# Comparing nanobody variants against the UPF0225 protein KUTG_07430

The target was the bacterial UPF0225 protein KUTG_07430.

Target sequence: MPEAGPTSTATMWPMTCPCGLGGRYEDCCGRFHQGGNAPTAELLMRSRYAAFAVGDRAYLLRTWHSTTKPRRLTLDDTEWTGLSIVDRDKGGLFDKEGVVEFDAHYTGGSLHERSRFVRENGKWVYLDAV

Starting nanobody, numbered sequentially along the chain: EVQLVESGGGLVQAGGSLRLSCAASGFTGHIPPYDWYRQAPGKQRVVVASIAGAWFIDYSNSVKGRFTISRDNAKNTVYLQMNSLKPEDTAVYYCAAYGRESVDDDLLDYWGQGTQVTVSS

The predicted pose of the binder on its target:
Amino acid sequence: MPEAGPTSTATMWPMTCPCGLGGRYEDCCGRFHQGGNAPTAELLMRSRYAAFAVGDRAYLLRTWHSTTKPRRLTLDDTEWTGLSIVDRDKGGLFDKEGVVEFDAHYTGGSLHERSRFVRENGKWVYLDAV
Amino acid sequence: EVQLVESGGGLVQAGGSLRLSCAASGFTGHIPPYDWYRQAPGKQRVVVASIAGAWFIDYSNSVKGRFTISRDNAKNTVYLQMNSLKPEDTAVYYCAAYGRESVDDDLLDYWGQGTQVTVSS
Repeated sequence: MPEAGPTSTATMWPMTCPCGLGGRYEDCCGRFHQGGNAPTAELLMRSRYAAFAVGDRAYLLRTWHSTTKPRRLTLDDTEWTGLSIVDRDKGGLFDKEGVVEFDAHYTGGSLHERSRFVRENGKWVYLDAV
Repeated sequence: EVQLVESGGGLVQAGGSLRLSCAASGFTGHIPPYDWYRQAPGKQRVVVASIAGAWFIDYSNSVKGRFTISRDNAKNTVYLQMNSLKPEDTAVYYCAAYGRESVDDDLLDYWGQGTQVTVSS
């Protein structure tokens, strides 16, 4: 029936991007979720965090290294409340690999990880945790 | 050659705990995703927990809140901590990985031989 439901805004997804950079979702990580590629490991990591927050399974799978991605990805109802970048090593525009260390906050706790990222077919993808 | 070796099974009273381990060897490339499956007598093998990276973890509804999957990449070992065990948790538990030995190989399912968990009332 009607996709319309909301009174003022037509669609949809969070107004502020969950990634923490302070922009509107559609102008921030939404660009990557709509088909763009994150140019750095940090931006990829932020866009994947945003994908978890908005429930974008397709983006998570598309940005996962082919040898490490799961066959099944189920997203739960975790309420993600913020992201703090703790450290970075490489992952720039001209690098082939990078590490991003972060705290992902959710209602009731936080998750700490050092994630490796690499280029696969020229595009940044998530590889695994270190 | 890729090998997955489960350990830690045994007999335990209802309400007790066991910790299963899955030691992996032979993956020369990247760390693959892992699953724990179980097969109760006369039943189909079903997934109970999955891990990909340290962050992406999922559980079946029947074990959520009681079982915890984790991974130690330095030891190439995946764990399943099983708390508050019930007789219906009785099964052979299998470790599985979906990966490849080298970048030139196809992705394959690798399975361990299984470890028996028996929960008595």

All structures and changes in binding were predicted by computation, and none was checked by experiment.

## Design 1: R100H

With R100H in the binder's CDR3, the complex was predicted to be less stable than with the starting nanobody, which served as the initial reference. The mutation exchanged a long, positively charged side chain for a shorter, mostly neutral ring. Neither binder could be placed reliably on the target, so no contact explained the difference. Arg100 stayed.

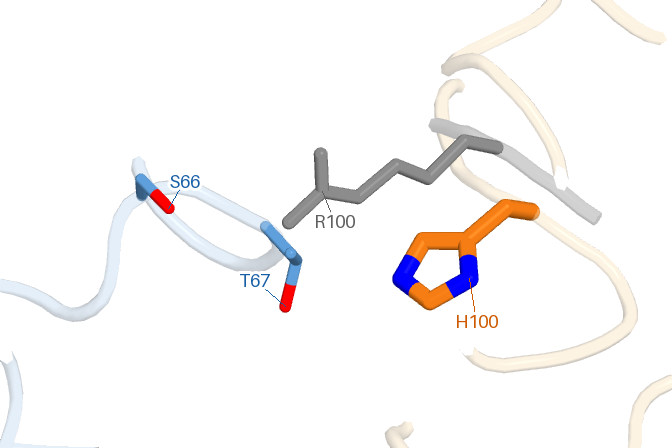
R100H near target Ser66 and Thr67, with the old side chain in gray, the new one in orange and target residues in blue. In every panel, a dashed line is a polar contact in that particular model; the text follows the consensus of the predictions, so the two can differ.

## Design 2: P33R

The binder carrying P33R in CDR1 underperformed the reference in predicted binding. Proline restricts a loop's backbone, whereas arginine adds flexibility, bulk and charge. The binding mode was uncertain both before and after the mutation, leaving it unclear which of these mattered. Pro33 was kept.

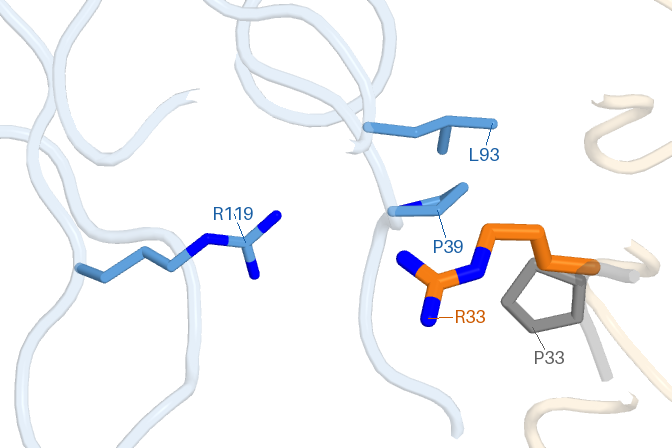
P33R with the old binder laid onto the new pose, alongside target Pro39, Leu93 and Arg119.

## Design 3: W55M

Computed against the reference, W55M in CDR2 was strongly positive for binding. With tryptophan, the binder had no well-defined position on the target. With methionine it settled into place, and Met55 packed against target Tyr49, Phe52, Trp80, Phe102, Ala104 and Leu111.

These residues formed a hydrophobic pocket rich in aromatic rings. Methionine is slender and flexible, and its sulfur interacts favorably with such rings, so it probably fitted where the large, rigid tryptophan could not. W55M was carried forward into the new reference.

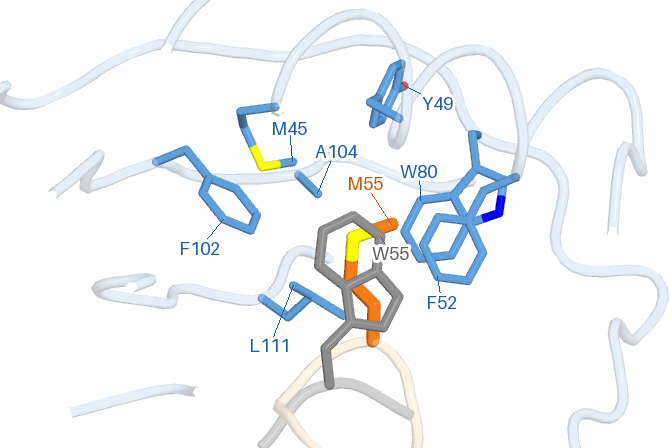
W55M among target Met45, Tyr49, Phe52, Trp80, Phe102, Ala104 and Leu111.

## Design 4: M55V

Judged against the new reference, M55V greatly diminished predicted binding. Binder Met55 had nestled in the aromatic pocket, but the valine variant could no longer be positioned with confidence. Valine is also hydrophobic, yet it is short and branches next to the backbone, so it probably could not reach far enough inside. Met55 was retained.

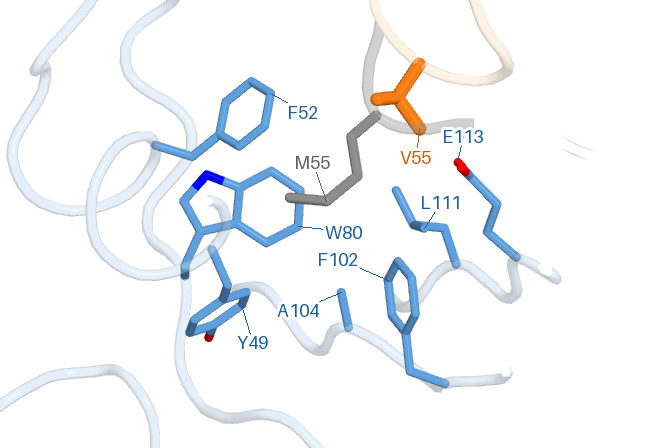
M55V with target Tyr49, Phe52, Trp80, Phe102, Ala104, Leu111 and Glu113.

## Design 5: I57K

In comparison to the reference, the binder carrying I57K in CDR2 showed a gain in predicted affinity. Ile57 had made no consistent contact with the target, and Lys57 only grazed target Asp76. Elsewhere, binder Phe56 gained packing against target Pro70. Hydrogen bonds were lost between the binder's Gly29 backbone and target Arg116, and between binder Asn73 and the backbone of target Ala129.

A positive charge near an aspartate may have helped, as may the removal of an idle hydrophobic side chain, but so light a contact left the cause uncertain. I57K joined W55M in the reference.

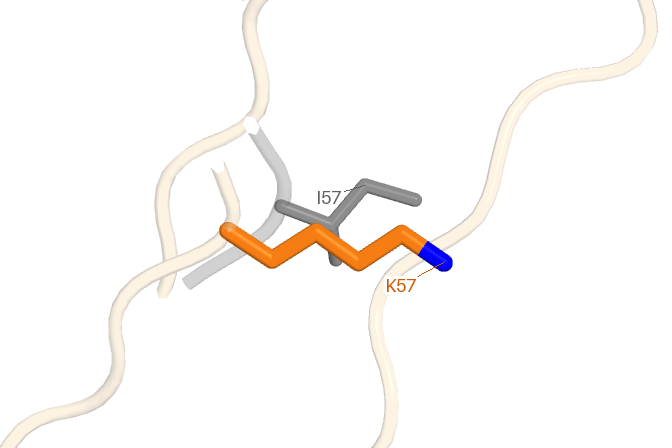
I57K, with no target residue close enough to be drawn.

## Design 6: Y98S

With Y98S in CDR3, the complex was expected to be about as stable as before. Binder Tyr98 had rested against target Arg71, and Ser98 formed a hydrogen bond to that residue instead. Binder Pro33 gained packing against target Lys69, while binder Leu107 lost its contact with target Thr67.

These exchanges apparently balanced out, suggesting that an aromatic ring was not essential here. The reference kept Tyr98.

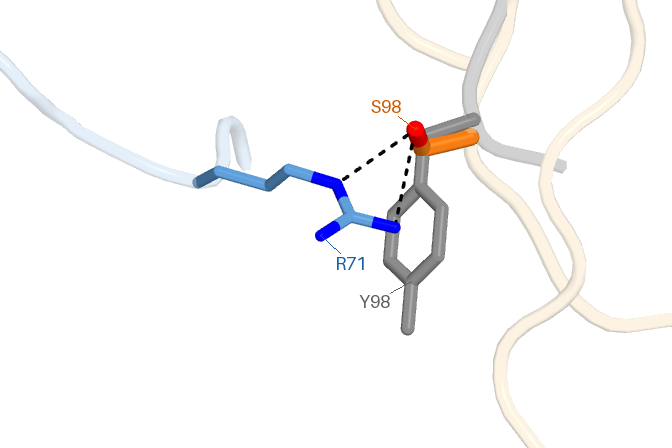
Y98S beside target Arg71.

## Design 7: M55I

The binder carrying M55I fell far short of the reference in predicted binding. Ile55 still touched target Phe52, Trp80, Phe102 and Leu111, but lacked methionine's contacts with Tyr49 and Ala104. A restored hydrogen bond from binder Asn73 to the backbone of target Ala129 did not compensate.

Isoleucine is about as large as methionine but branches like valine. Together with the tryptophan and valine results, this suggested that the pocket needed a long, narrow shape as well as hydrophobicity. Met55 stayed.

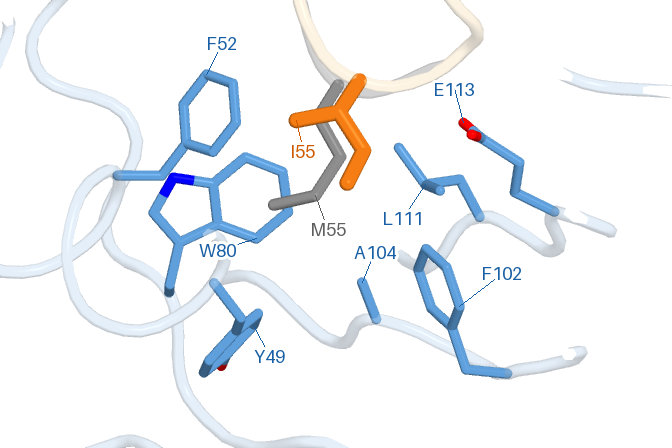
M55I surrounded by target Tyr49, Phe52, Trp80, Phe102, Ala104, Leu111 and Glu113.

## Design 8: G53D

The computed effect of G53D, relative to the reference, was strongly negative for binding. Gly53, in the binder's CDR2, had lightly brushed target Glu113 and Tyr126. With aspartate there, no reliable binding mode emerged.

The new side chain may have crowded the interface, repelled target Glu113 or disturbed a backbone shape accessible to glycine. A residue that makes little contact does not necessarily have room to grow. Gly53 was kept.

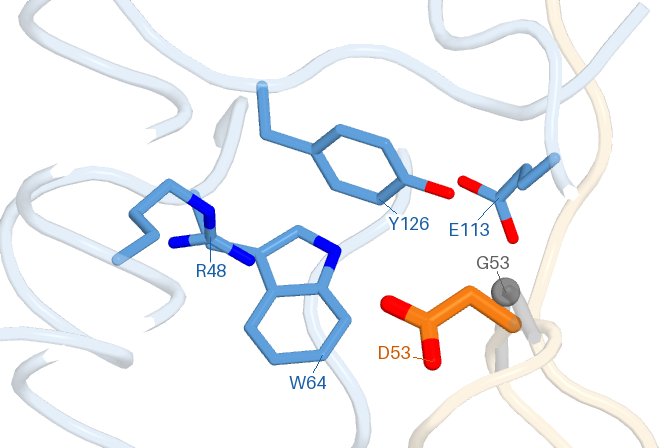
G53D near target Arg48, Trp64, Glu113 and Tyr126.

## Design 9: Y98D

Set against the reference, Y98D conferred weaker predicted binding. Binder Asp98 packed against target Arg71, as tyrosine had, and added a salt bridge to it. However, binder Asp109 lost its own bridge to that arginine, and binder Leu107 parted from target Thr67. Binder Arg100 gained hydrogen bonds to the backbone of target Ser66 and Lys69, along with packing against Lys69.

The new salt bridge thus seemed merely to displace an existing one, perhaps with repulsion between the aspartates in CDR3. Tyr98 remained.

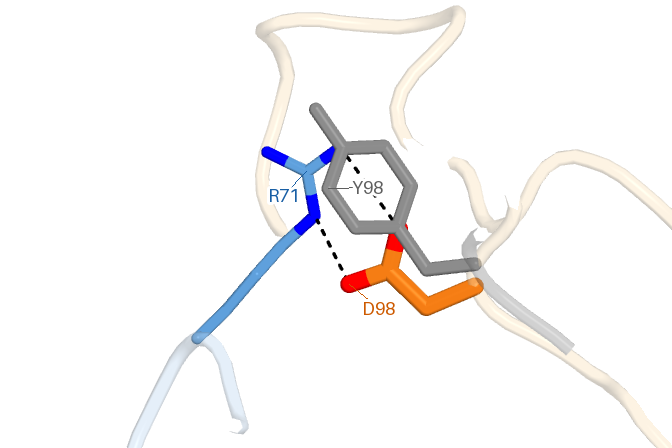
Y98D next to target Arg71.

## Design 10: D109I

Compared with the reference, the binder carrying D109I in CDR3 showed a loss of modelled affinity. The salt bridge from binder Asp109 to target Arg71 gave way to a glancing contact from Ile109. Isoleucine cannot pair with a positive charge, so the missing bridge was the likeliest cause. Asp109 was retained.

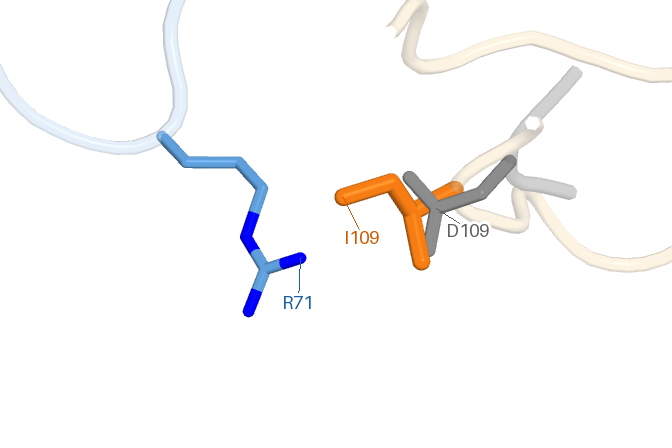
D109I beside target Arg71.

## Design 11: F56V

Once the binder acquired F56V in CDR2, the complex was predicted to be less stable. Phe56 had lain against target Pro70 and Leu73. Val56 kept Leu73 and met target Phe52 and Trp64, but lost Pro70. Binder Asn73 regained its hydrogen bond to the backbone of target Ala129, while binder Leu107 lost its packing against target Thr67.

A broad aromatic ring probably covered this nonpolar patch better than valine could, despite valine's new neighbors. Phe56 stayed.

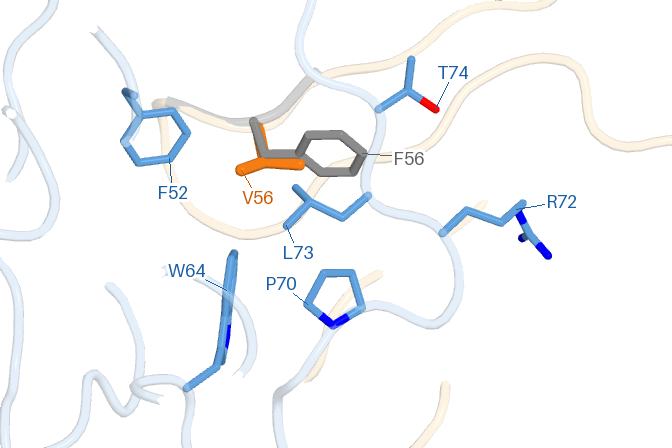
F56V with target Phe52, Trp64, Pro70, Arg72, Leu73 and Thr74.

## Design 12: R100L

The binder carrying R100L underperformed the reference by a wide margin in predicted binding. Arg100 had packed against target Thr67, whereas Leu100 hardly reached it, and binder Leu107 also lost contact with that threonine.

The Leu107 contact had disappeared with Y98S too, at no net cost, so it was unlikely to be the whole explanation. Since histidine had also fared worse at position 100, arginine's length or charge probably suited this polar target loop. Arg100 was kept.

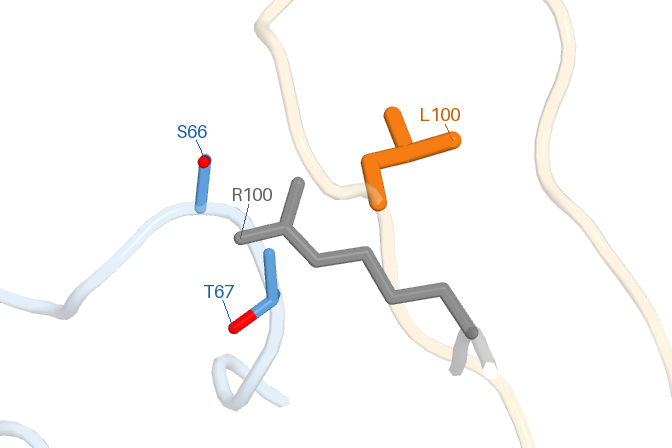
R100L with the old binder laid onto the new pose, near target Ser66 and Thr67.

## Design 13: H30S

Computed against the reference, H30S in CDR1 came out positive for binding. His30 had formed a hydrogen bond to target Thr67 and packed against target Thr68 and Leu127. Ser30 kept only the Leu127 contact, but the backbone of neighboring binder Gly29 recovered its hydrogen bond to target Arg116.

The smaller side chain may have let CDR1 settle more comfortably, outweighing the contacts it gave up. H30S was carried forward with W55M and I57K.

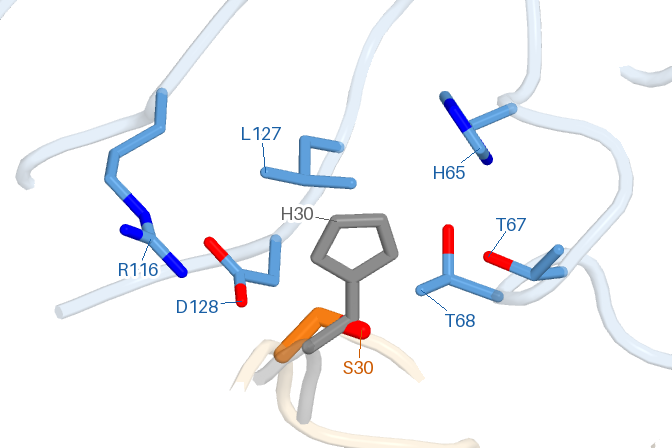
H30S among target His65, Thr67, Thr68, Arg116, Leu127 and Asp128.

## Design 14: A52S

Judged against the updated reference, A52S in CDR2 sharply reduced predicted binding. Binder Ala52 had sat against target Trp64 and Pro70. Ser52 retained only Trp64, which binder Phe56 now also touched.

Serine adds just a hydroxyl, but burying that group without a hydrogen-bond partner is costly. Such a penalty in a snug, nonpolar site could explain the size of the loss. Ala52 remained.

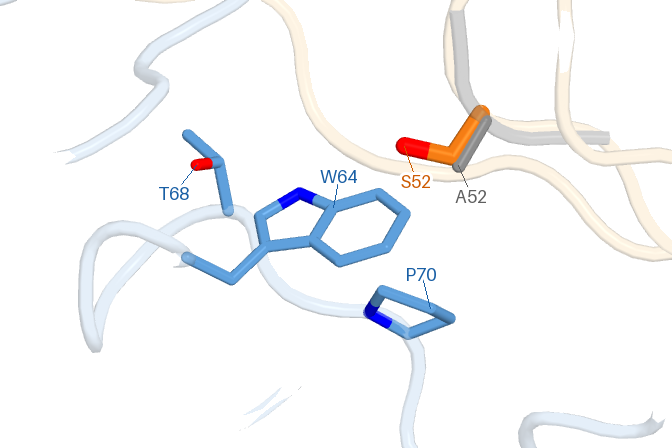
A52S near target Trp64, Thr68 and Pro70.

## Design 15: A54M

Relative to the reference, the binder carrying A54M in CDR2 showed a large loss of predicted affinity. Met54 preserved alanine's packing and backbone hydrogen bond with target Glu113 but lost the contact with target Leu111. Binder Leu107 also left target Thr67. New hydrogen bonds ran from the binder's own Arg71 to the backbone of target Ala129, and from binder Tyr98 to the backbone of target Arg71.

These scattered changes suggested that the longer side chain lacked room and shifted the binder. Ala54 was kept.

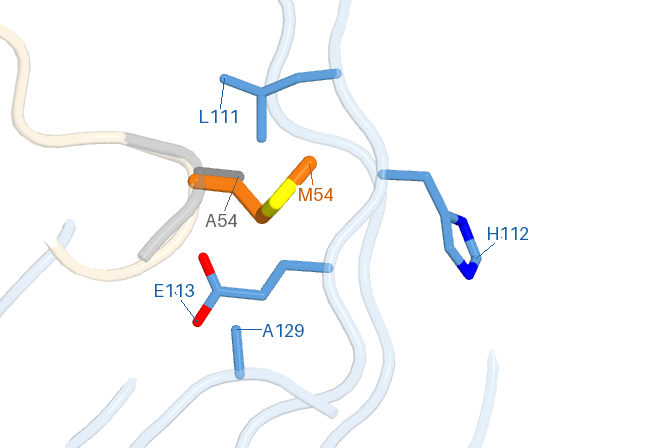
A54M with target Leu111, His112, Glu113 and Ala129.

## Design 16: P33R

With P33R introduced into a reference that now carried H30S, W55M and I57K, the complex was predicted to be far less stable. Binder Pro33 had packed against target Thr68 and Pro70, while the arginine variant had no dependable placement.

Proline probably supplied both a compact packing surface and a steady CDR1 shape. Arginine may also have been repelled by nearby target Lys69 and Arg71. Pro33 stayed.

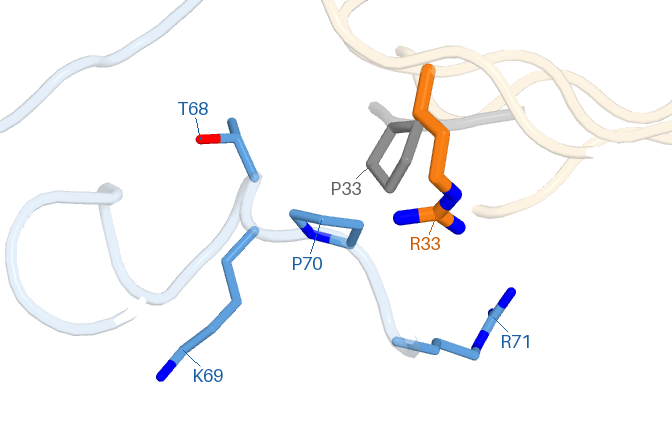
P33R beside target Thr68, Lys69, Pro70 and Arg71.

## The best design

The best design combined H30S, W55M and I57K. It was predicted to bind far better than the starting nanobody, and its interface was modelled with confidence.

Final sequence: EVQLVESGGGLVQAGGSLRLSCAASGFTGSIPPYDWYRQAPGKQRVVVASIAGAMFKDYSNSVKGRFTISRDNAKNTVYLQMNSLKPEDTAVYYCAAYGRESVDDDLLDYWGQGTQVTVSS

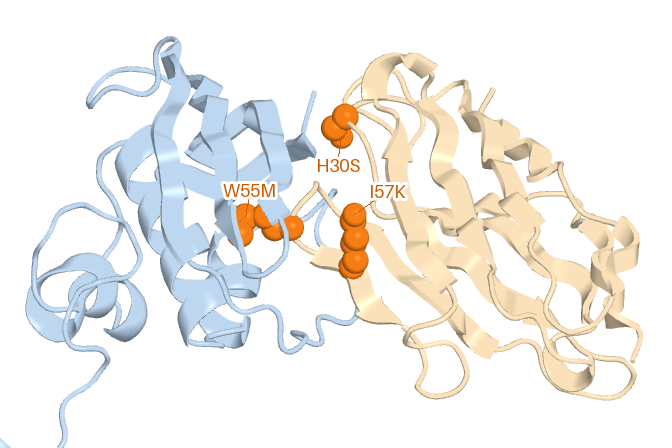
The whole final complex, with the target in pale blue, the binder in pale orange and the side chains changed by H30S, W55M and I57K as orange spheres.

## What this target wanted from a binder

The predictions favored an interface centered on CDR2. Binder Met55 supplied a long, unbranched hydrophobic side chain to the pocket of target Tyr49, Phe52, Trp80, Phe102 and Leu111. Beside it, an aromatic ring at binder position 56 covered target Phe52, Pro70 and Leu73. Small residues were preferred just before these positions: Ala52 against target Trp64 and Pro70, then Gly53, then Ala54 against target Leu111 and Glu113. Lysine was favored over isoleucine at position 57, although it made no steady contact in the final complex.

In CDR1, the predictions favored a small serine at position 30 and proline at 33, with the backbones of binder Gly29 and Ile31 bonding to target Arg116 and Asp128, respectively. In CDR3, they favored a long, basic Arg100 against target Thr67 and an acidic Asp109 paired with target Arg71, while position 98 accepted tyrosine or serine. Binder Leu107 and framework Asn73 also touched target Thr67 and Val130, respectively, but neither was varied.

The predictions argued most strongly against tryptophan, valine or isoleucine at binder position 55, added bulk or polarity at 52 to 54, arginine at 33 and leucine at 100. Histidine at 100, valine at 56, aspartate at 98 and isoleucine at 109 were also disfavored.